Engineer: The target is a bacterial DUF5615 domain-containing protein: MAGAPDAEVYQTALGKEAVLVTTDRGFGDVRSYPPSSHHGIIVLNVSPDPGQVRAVHRTLTMMLQTETSFAGTLFIVDGKKYRKRKQP

The starting binder is a nanobody, numbered sequentially rather than by an antibody scheme: EVQLVESGGGLVQAGGSLRLFCAASGFPSDNYPVAWLRQAPGKRREWVAYIFSDGAIDYADSVRDRFTISRDNAKNTVSLQMNSLKPEDTAIYFCAALEFVTVRKMKRGFFVFHWGQGTQVTVSS

Backbone model:
């Protein structure tokens, strides 16, 4: 459920100056989480499975092979494809 | 304030060995997943080795049987032992780690992806 817990997740990632990786599609809302405000958000648009850490890790390393920076960018990952959004 | 620091790089002759280290500071000491990647001059970054939270390990075919990834939880480090080095192993080596972060102590969490600045390995022929 979106709200105060989601805001705490977001603020924690900001405090760590790090890329937030989540299956929670609510973090794809650019009005709530403007790309210019964060160090990168990667939303994995897949069925939630707590045991899918390996799949998540492999997707992230594939993106590292392609992307030079995640900062200021929202990534939406669907299977092996992804799209990105940047805005001022 | 340092998050991930790679070390152990240097110059070595072909056939030689090096051991790289990925030190995580400011993180809880847990079995977080770690990848080693490398980027040779003029090439794209490529993955080299994984160690996952459950202890599973995988290697790129080009380094299988020559490189060994291992974890030392007491020192909060992951290392990459590189044997039988070849000139084509010359690259900047990076570690990347996936941290699980818990909010409100209620097992509600998310992942944070961290990436080091790299350490240079040069293998002379």
């Amino acid at each position: 459920m979106a709200g105060a817990p989601d805001a705490e997740v977001y603020q924690t990632a900001l405090g760590k100056e790090a890329v937030l990786v989540t299956t929670d599609r609510g973090f794809g809302d650019v009005r709530s989480y403007p790309p210019s405000s964060h160090h990168g958000i990667i939303v994995l648009n897949v069925s939630p499975d707590p045991g899918q850490v390996r799949a998540v890790h492999r997707t992230l390393t594939m993106m590292l092979q392609t992307e030079t920076s995640f900062a200021g960018t929202l990534f939406i990952v669907d299977g092996k494809k992804y799209r990105k959004r940047k805005q001022p | 304030e340092v998050q991930l620091v790679e070390s152990g790089g240097g110059l070595v002759q072909a056939g030689g060995s090096l051991r790289l280290f990925c030190a995580a500071s400011g993180f809880p000491s847990d079995n977080y997943p770690v990848a080693w990647l490398r980027q040779a001059p003029g090439k794209r970054r490529e993955w080299v080795a994984y160690i996952f939270s459950d202890g599973a390990i995988d290697y790129a075919d080009s380094v299988r049987d020559r490189f060994t990834i291992s974890r030392d939880n007491a020192k909060n480090t992951v290392s990459l032992q590189m044997n039988s080095l070849k000139p084509e192993d010359t690259a900047i080596y990076f570690c990347a780690a996936l941290e699980f972060v818990t909010v409100r102590k209620m097992k509600r969490g998310f992942f944070v992806f961290h990436w080091g600045q790299g350490t240079q390995v040069t293998v002379s022929s």

Where does it sit?

Analyst: Its CDR3 lies along the target strand around Leu20 and Val21, while its CDR1, CDR2 and framework meet the target helix bearing Arg54, His57 and Leu64. All structures and binding outcomes here are computed, not measured. Each mutant is compared with the reference, the best design so far.

Engineer: In CDR2, Ala56 only grazes target Arg54. What does A56S do?

Analyst: The calculation is indifferent, so the reference stays. Ser56 hydrogen-bonds to Arg54, but an exposed bond may gain little over bonding to water.

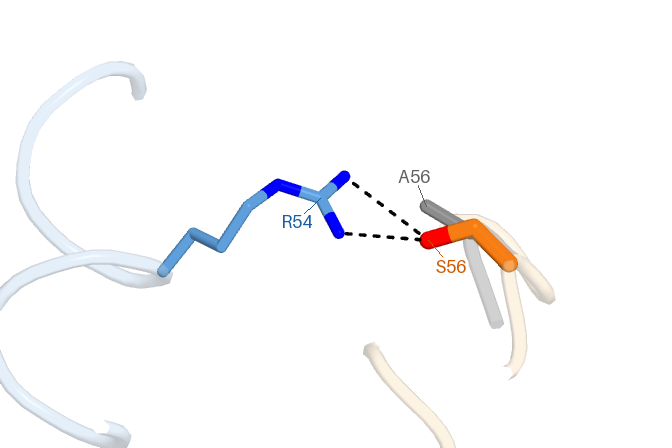
A56S beside target Arg54, with the old side chain gray, the new one orange and the target blue. Only one of the repeated predictions is pictured each time, with dashes for its possible hydrogen bonds; the text goes by what most predictions agree on, which may be fewer bonds.

Engineer: CDR1's Pro33 rests against target His57, and CDR3's Gly109 has no steady partner. What about P33S with G109D?

Analyst: This mutant is favored and becomes the reference. Ser33 still meets His57 and Asp109 remains unpartnered, while binder Val112 gains target Ala13 and Lys16. Replacing proline and glycine may let the loops settle differently, though neither replacement can be credited alone.

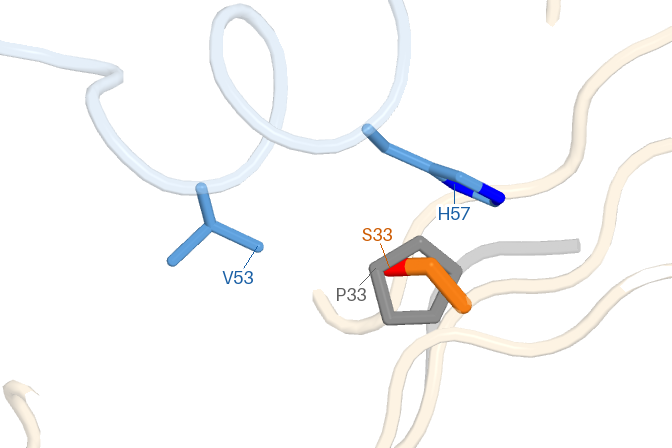
P33S near target Val53 and His57.

Engineer: CDR3's Phe113 touches target Leu60, Leu64 and Phe70, and its backbone bonds to that of target Val19. How does F113I fare?

Analyst: It is strongly disfavored by the calculation. No reliable binding arrangement emerges, so new contacts cannot be described. A smaller, branched isoleucine presumably cannot fill this hydrophobic patch as the ring does.

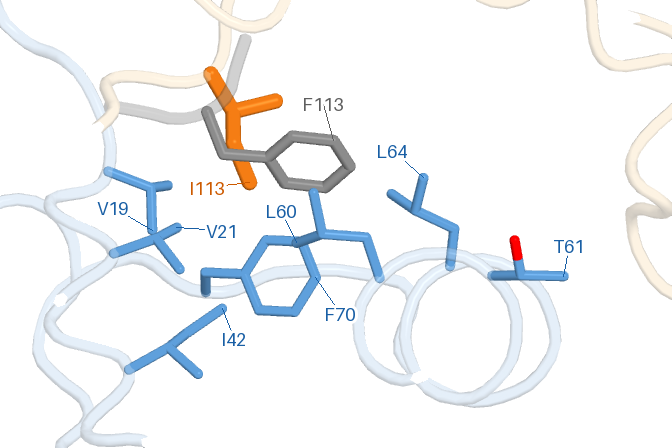
F113I among target Val19, Leu60, Leu64 and Phe70.

Engineer: In CDR3, Val101 leans on target Lys16, while Asp109 lacks a partner. And V101W with D109T?

Analyst: The pair is disfavored. Trp101 meets target Thr12 instead, Thr109 finds no lasting contact, and binder Phe110 trades Thr12 for target Thr22 and Phe27. The bulky indole may displace its neighbors, but its effect is not isolated.

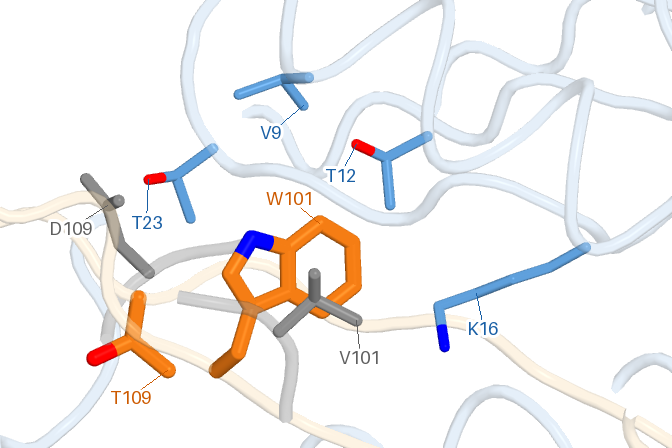
V101W and D109T with target Val9, Thr12, Lys16 and Thr23.

Engineer: CDR2's Asp54 forms a salt bridge with target Arg54. What if D54F accompanies V101L, again at the Lys16 contact?

Analyst: That is disfavored too. Phe54 has no steady partner, Leu101 moves to target Thr12, and binder Trp47 loses its backbone hydrogen bond to target Gln65. Either the missing charge pair or the larger residue at 101 could be responsible.

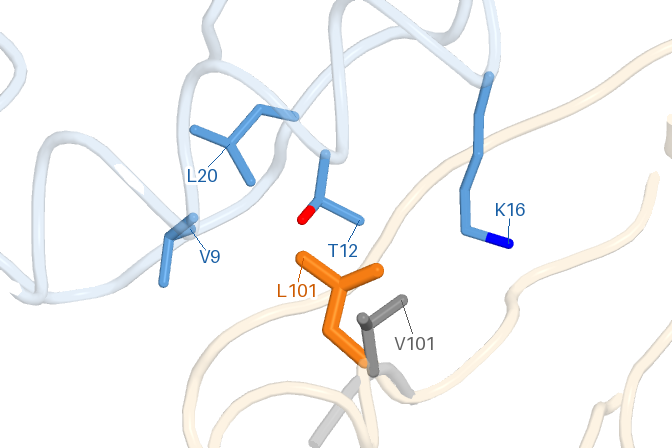
V101L near target Val9, Thr12, Lys16 and Leu20.

Engineer: CDR3's Arg108 holds no steady contact in the current reference. What happens with R108H?

Analyst: The calculation favors it, making it the new reference. His108 nestles against target Val9, Leu20, Thr22 and Phe27 and hydrogen-bonds to Thr22. The binder shifts, and its Ser33 gains a hydrogen bond to target His57. A compact polar ring probably suits this largely hydrophobic spot better than a long, charged chain.

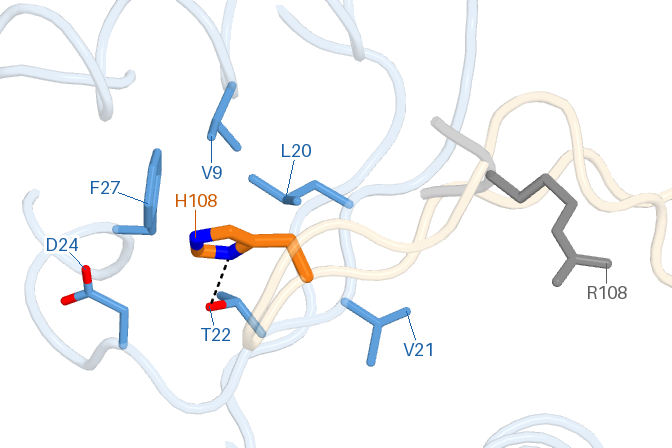
R108H among target Val9, Leu20, Thr22 and Phe27, with the old binder overlaid on the new pose.

Engineer: CDR3's Phe111 pairs its backbone with target Val19 and contacts target Val21, Val56, His57 and Leu60. What does F111Y bring?

Analyst: It is strongly disfavored. The binder moves, and Tyr111 pairs with Val21 instead, touching target Val21, Val53 and Val56. Burying a hydroxyl among hydrophobic residues may be costly enough to change the strand pairing.

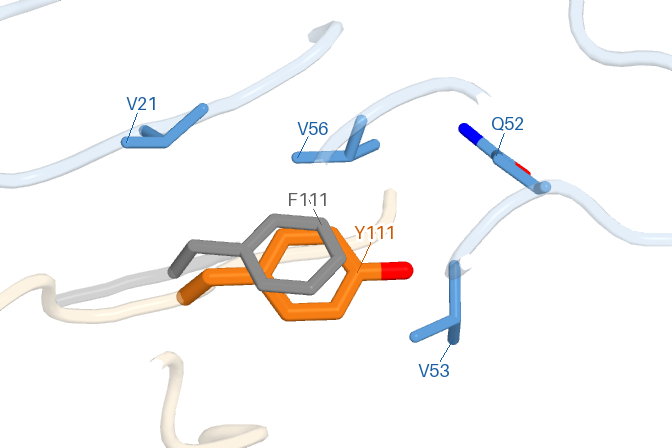
F111Y beside target Val21, Val53 and Val56, with the old binder overlaid on the new pose.

Engineer: CDR2's Asp58 makes a salt bridge with target Arg58, and CDR3's Lys105 hydrogen-bonds to target Thr12. How about D58E with K105G?

Analyst: This mutant is disfavored. Glu58 keeps the bridge, Gly105 loses Thr12, and the binder shifts, breaking the bond from its Ser33 to target His57. Those losses may explain the result, without showing which replacement matters.

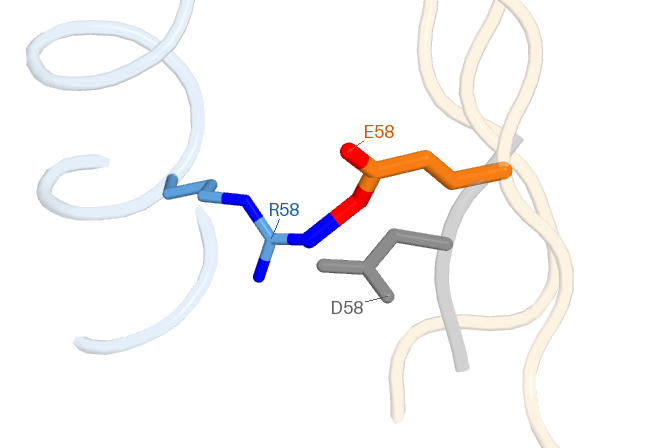
D58E beside target Arg58.

Engineer: Take K105G with M106S and V112R, all in CDR3. Lys105 bonds to target Thr12, Met106 has no steady partner, and Val112 touches target Ala18.

Analyst: Together they are favored, and all three enter the reference. Arg112 hydrogen-bonds to the backbone of target Lys16, while Gly105 and Ser106 merely brush the target's N-terminus. Binder Val103 gains target Thr12 and Lys16. The new bond and a resettled loop may both help, but their shares are unknown.

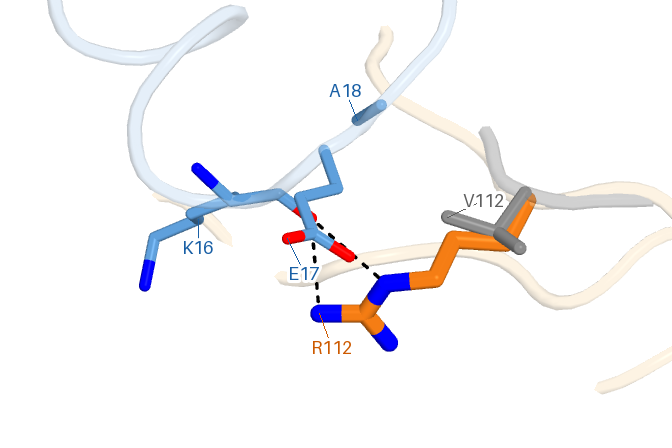
V112R near target Lys16, Glu17 and Ala18.

Engineer: In CDR3, Phe100 skims target His57, Thr102 skims target Lys16, and Phe113 lies against target Leu64 and Phe70. What of F100Y, T102N and F113R?

Analyst: The calculation strongly disfavors them. Tyr100 and Asn102 hold no steady contacts. Arg113 touches Phe70 and bonds to Leu64's backbone, but binder Leu37 loses target Leu64 and Gln65. A charge in the hydrophobic patch is a plausible cause, though not an isolated one.

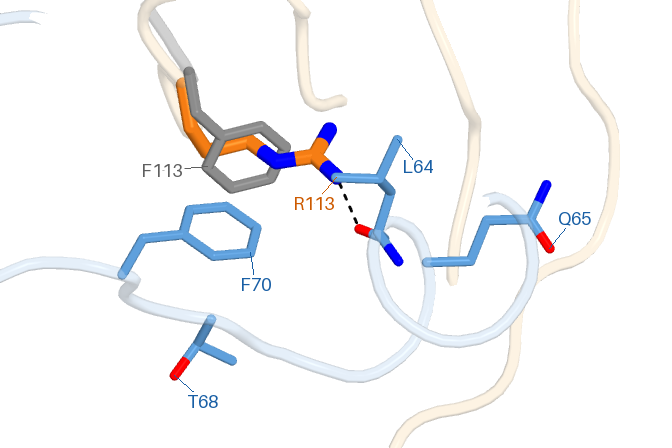
F113R with target Leu64, Gln65, Thr68 and Phe70.

Engineer: Binder Asp58 now only grazes target Arg58. What does D58E do alone?

Analyst: It comes out about level and is not kept. Glu58 forms a salt bridge with Arg58, while binder Ser33 loses its bond to target His57, perhaps offsetting any gain.

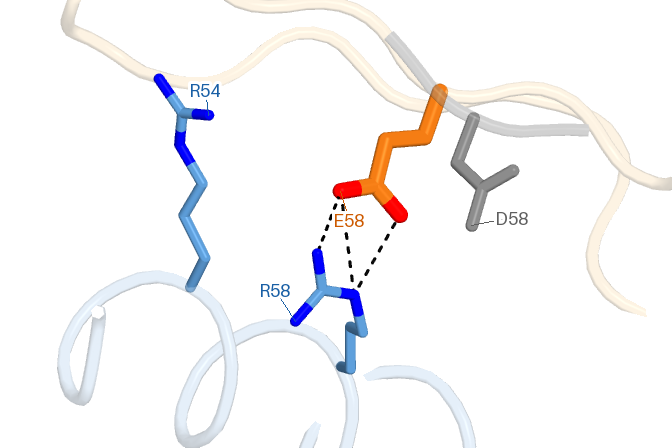
D58E near target Arg54 and Arg58.

Engineer: Binder Asp109 now pairs its backbone with target Val21. And D109Y?

Analyst: Neither favored nor disfavored, so the reference stands. Tyr109 keeps the pairing, touches target Pro50 and Val53, and bonds to target Gly51's backbone. Binder Val103 loses target Thr12 and Lys16, so the changes may cancel.

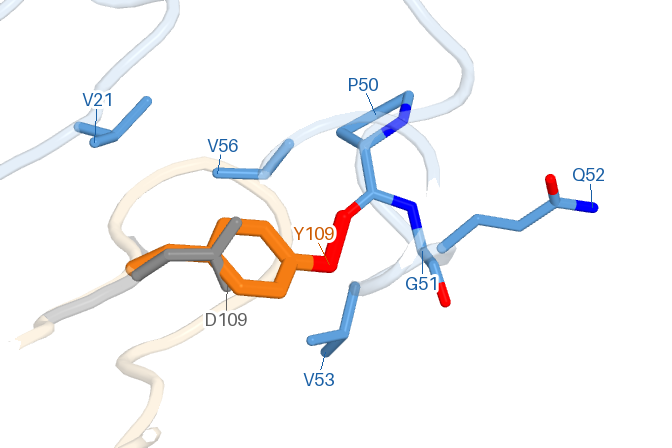
D109Y beside target Val21, Pro50, Gly51 and Val53.

Engineer: Consider S33Y, F52I and F113R. Ser33 bonds to target His57, CDR2's Phe52 covers target Val53, Arg54 and His57, and Phe113 meets target Leu64 and Phe70.

Analyst: This combination is strongly disfavored. Tyr33 and Ile52 both lose hold of the helix. Arg113 touches Phe70 and bonds to the backbones of target Leu64 and Glu67, while binder Arg45 loses its Leu64 bond. The new polar bonds apparently cannot make up for the lost packing.

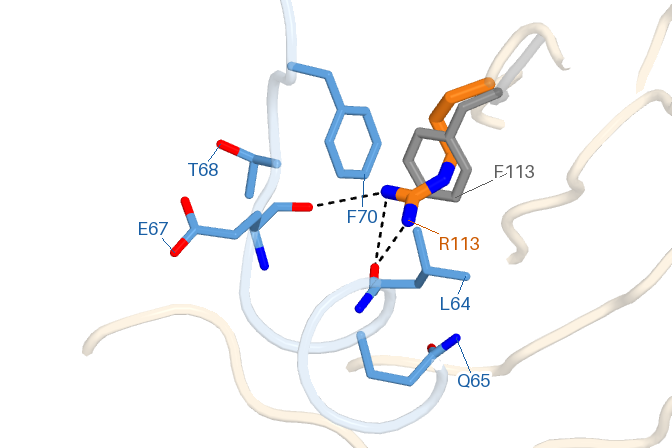
F113R among target Leu64, Glu67 and Phe70.

Engineer: Binder Asp54 pairs with target Arg54, and His108 touches target Val9, Leu20 and Thr22, hydrogen-bonding to the last. How do D54Q and H108Y fare?

Analyst: They are disfavored by the calculation. Gln54 loses the salt bridge. Tyr108 keeps the packing and adds target Phe27, but bonds to target Asp24 instead of Thr22. Either lost polar interaction could matter.

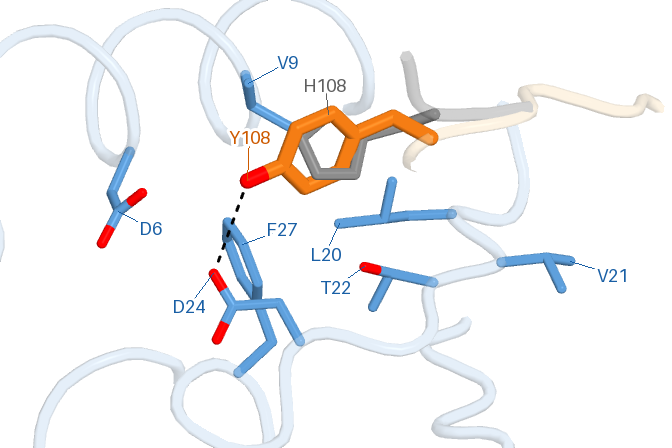
H108Y with target Val9, Leu20, Thr22, Asp24 and Phe27.

Engineer: CDR3's Phe110 sits among target Val9, Thr12, Ala13 and Leu20. What about F110N, with D54N at the bridge to target Arg54?

Analyst: The mutant is disfavored by a wide margin. Asn54 loses the bridge, and Asn110 makes only glancing contact with target Ala13, Ala18, Val19 and Leu20. A small amide likely leaves this hydrophobic surface poorly covered, although the lost charge may contribute.

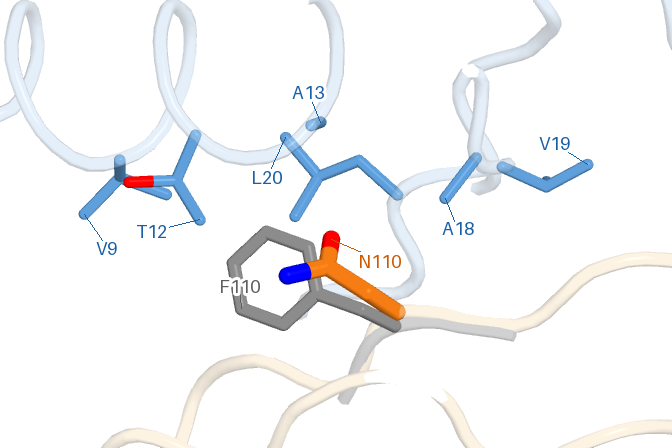
F110N near target Val9, Thr12, Ala13 and Leu20.

Engineer: Suppose F110H, F111Y and F113L come together. Phe110 has those same partners, Phe111 pairs with target Val19 and touches target Val21, Ile42, Leu60 and Phe70, and Phe113 meets target Leu64 and Phe70.

Analyst: The calculation disfavors the set. The binder shifts: His110 bonds to target Thr22, Tyr111 pairs with Val21, and Leu113 takes over the Val19 pairing while losing Leu64. This alternative strand alignment may partly compensate for poorer hydrophobic packing.

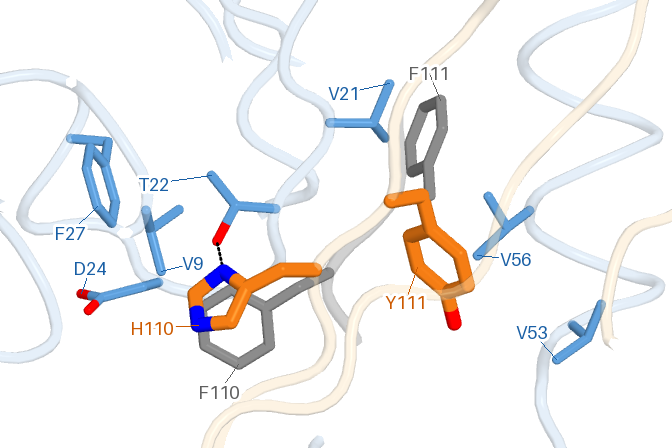
F111Y and F110H with target Val9, Val21, Thr22 and Val56, with the old binder overlaid on the new pose.

Engineer: CDR1's Ala35 grazes target Thr61, Ala56 rests on target Arg54, and His108 bonds to target Thr22. What do A35N, A56W and H108M give?

Analyst: A disfavored mutant. Asn35 only brushes target His57 and Thr61, and Trp56 stays on Arg54. Met108 contacts target Val9, Leu20, Thr22 and Phe27 without the hydrogen bond. That bond may matter, but the accompanying replacements prevent a firm conclusion.

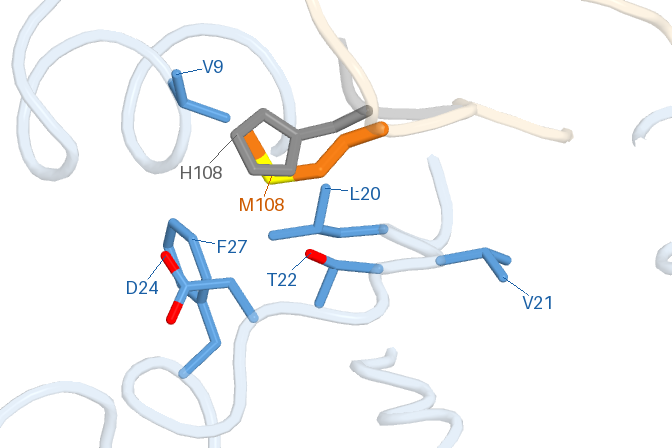
H108M among target Val9, Leu20, Thr22 and Phe27.

Engineer: Binder Ser33 hydrogen-bonds to target His57. What does S33M change?

Analyst: The calculation has no real preference, and serine stays. Met33 lies against His57, suggesting that packing can substitute for the bond here.

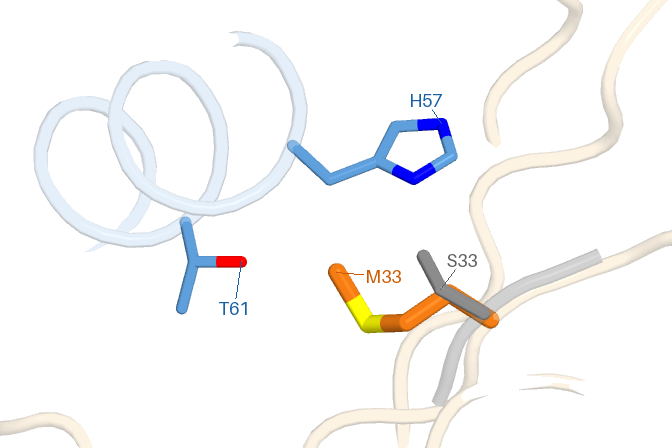
S33M beside target His57 and Thr61.

Engineer: And D109K, reversing the charge where binder Asp109 pairs with target Val21?

Analyst: It is essentially a tie, leaving the reference unchanged. Lys109 keeps the backbone bond, which suggests that the main chain matters more here than the charge.

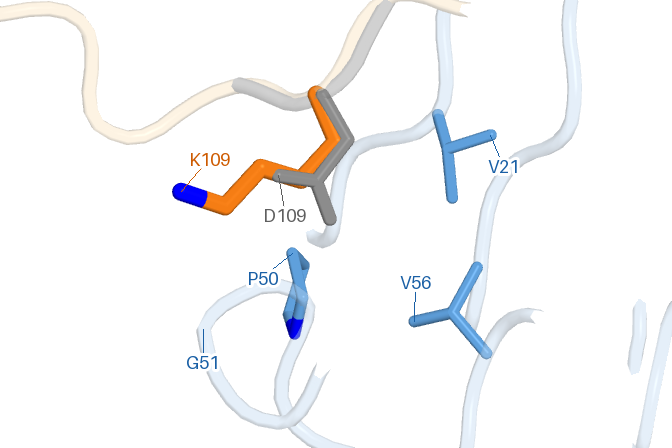
D109K near target Val21, Pro50, Gly51 and Val56.

Engineer: Which design is best overall?

Analyst: The one carrying P33S, K105G, M106S, R108H, G109D and V112R. The calculation strongly favors it over the start, and its interface is confidently predicted. Its sequence is: EVQLVESGGGLVQAGGSLRLFCAASGFPSDNYSVAWLRQAPGKRREWVAYIFSDGAIDYADSVRDRFTISRDNAKNTVSLQMNSLKPEDTAIYFCAALEFVTVRGSKHDFFRFHWGQGTQVTVSS

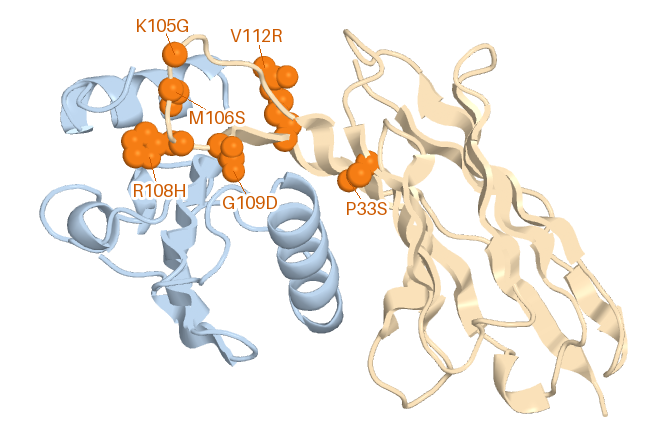
The final complex, with the target pale blue, the binder pale orange and side chains that differ from the start as orange spheres.

Engineer: What does this target want from a binder?

Analyst: The predictions favor a CDR3 that pairs its backbone with target Val19 and Val21 and covers the surrounding hydrophobic surfaces with Phe110, Phe111 and Phe113. At binder position 108 they favor histidine, which combines packing with a hydrogen bond to target Thr22. Binder Arg112 reaches the backbone of target Lys16, though its benefit appears only in combination.

Along the target helix, the favored binder places Phe52 on Val53, Arg54 and His57, and framework Leu37, Arg45, Trp47 and Trp115 around Leu64 and Gln65. An acid at binder position 54 and a small valine at 101 seem preferable, although, as with Phe110, the evidence comes from combined replacements. Positions 33, 56, 58 and 109 tolerate some variation, with no predicted reward for the extra contacts tried. The changes to avoid are those that shrink the three interface phenylalanines of CDR3 or make them more polar, even by a single hydroxyl at 111.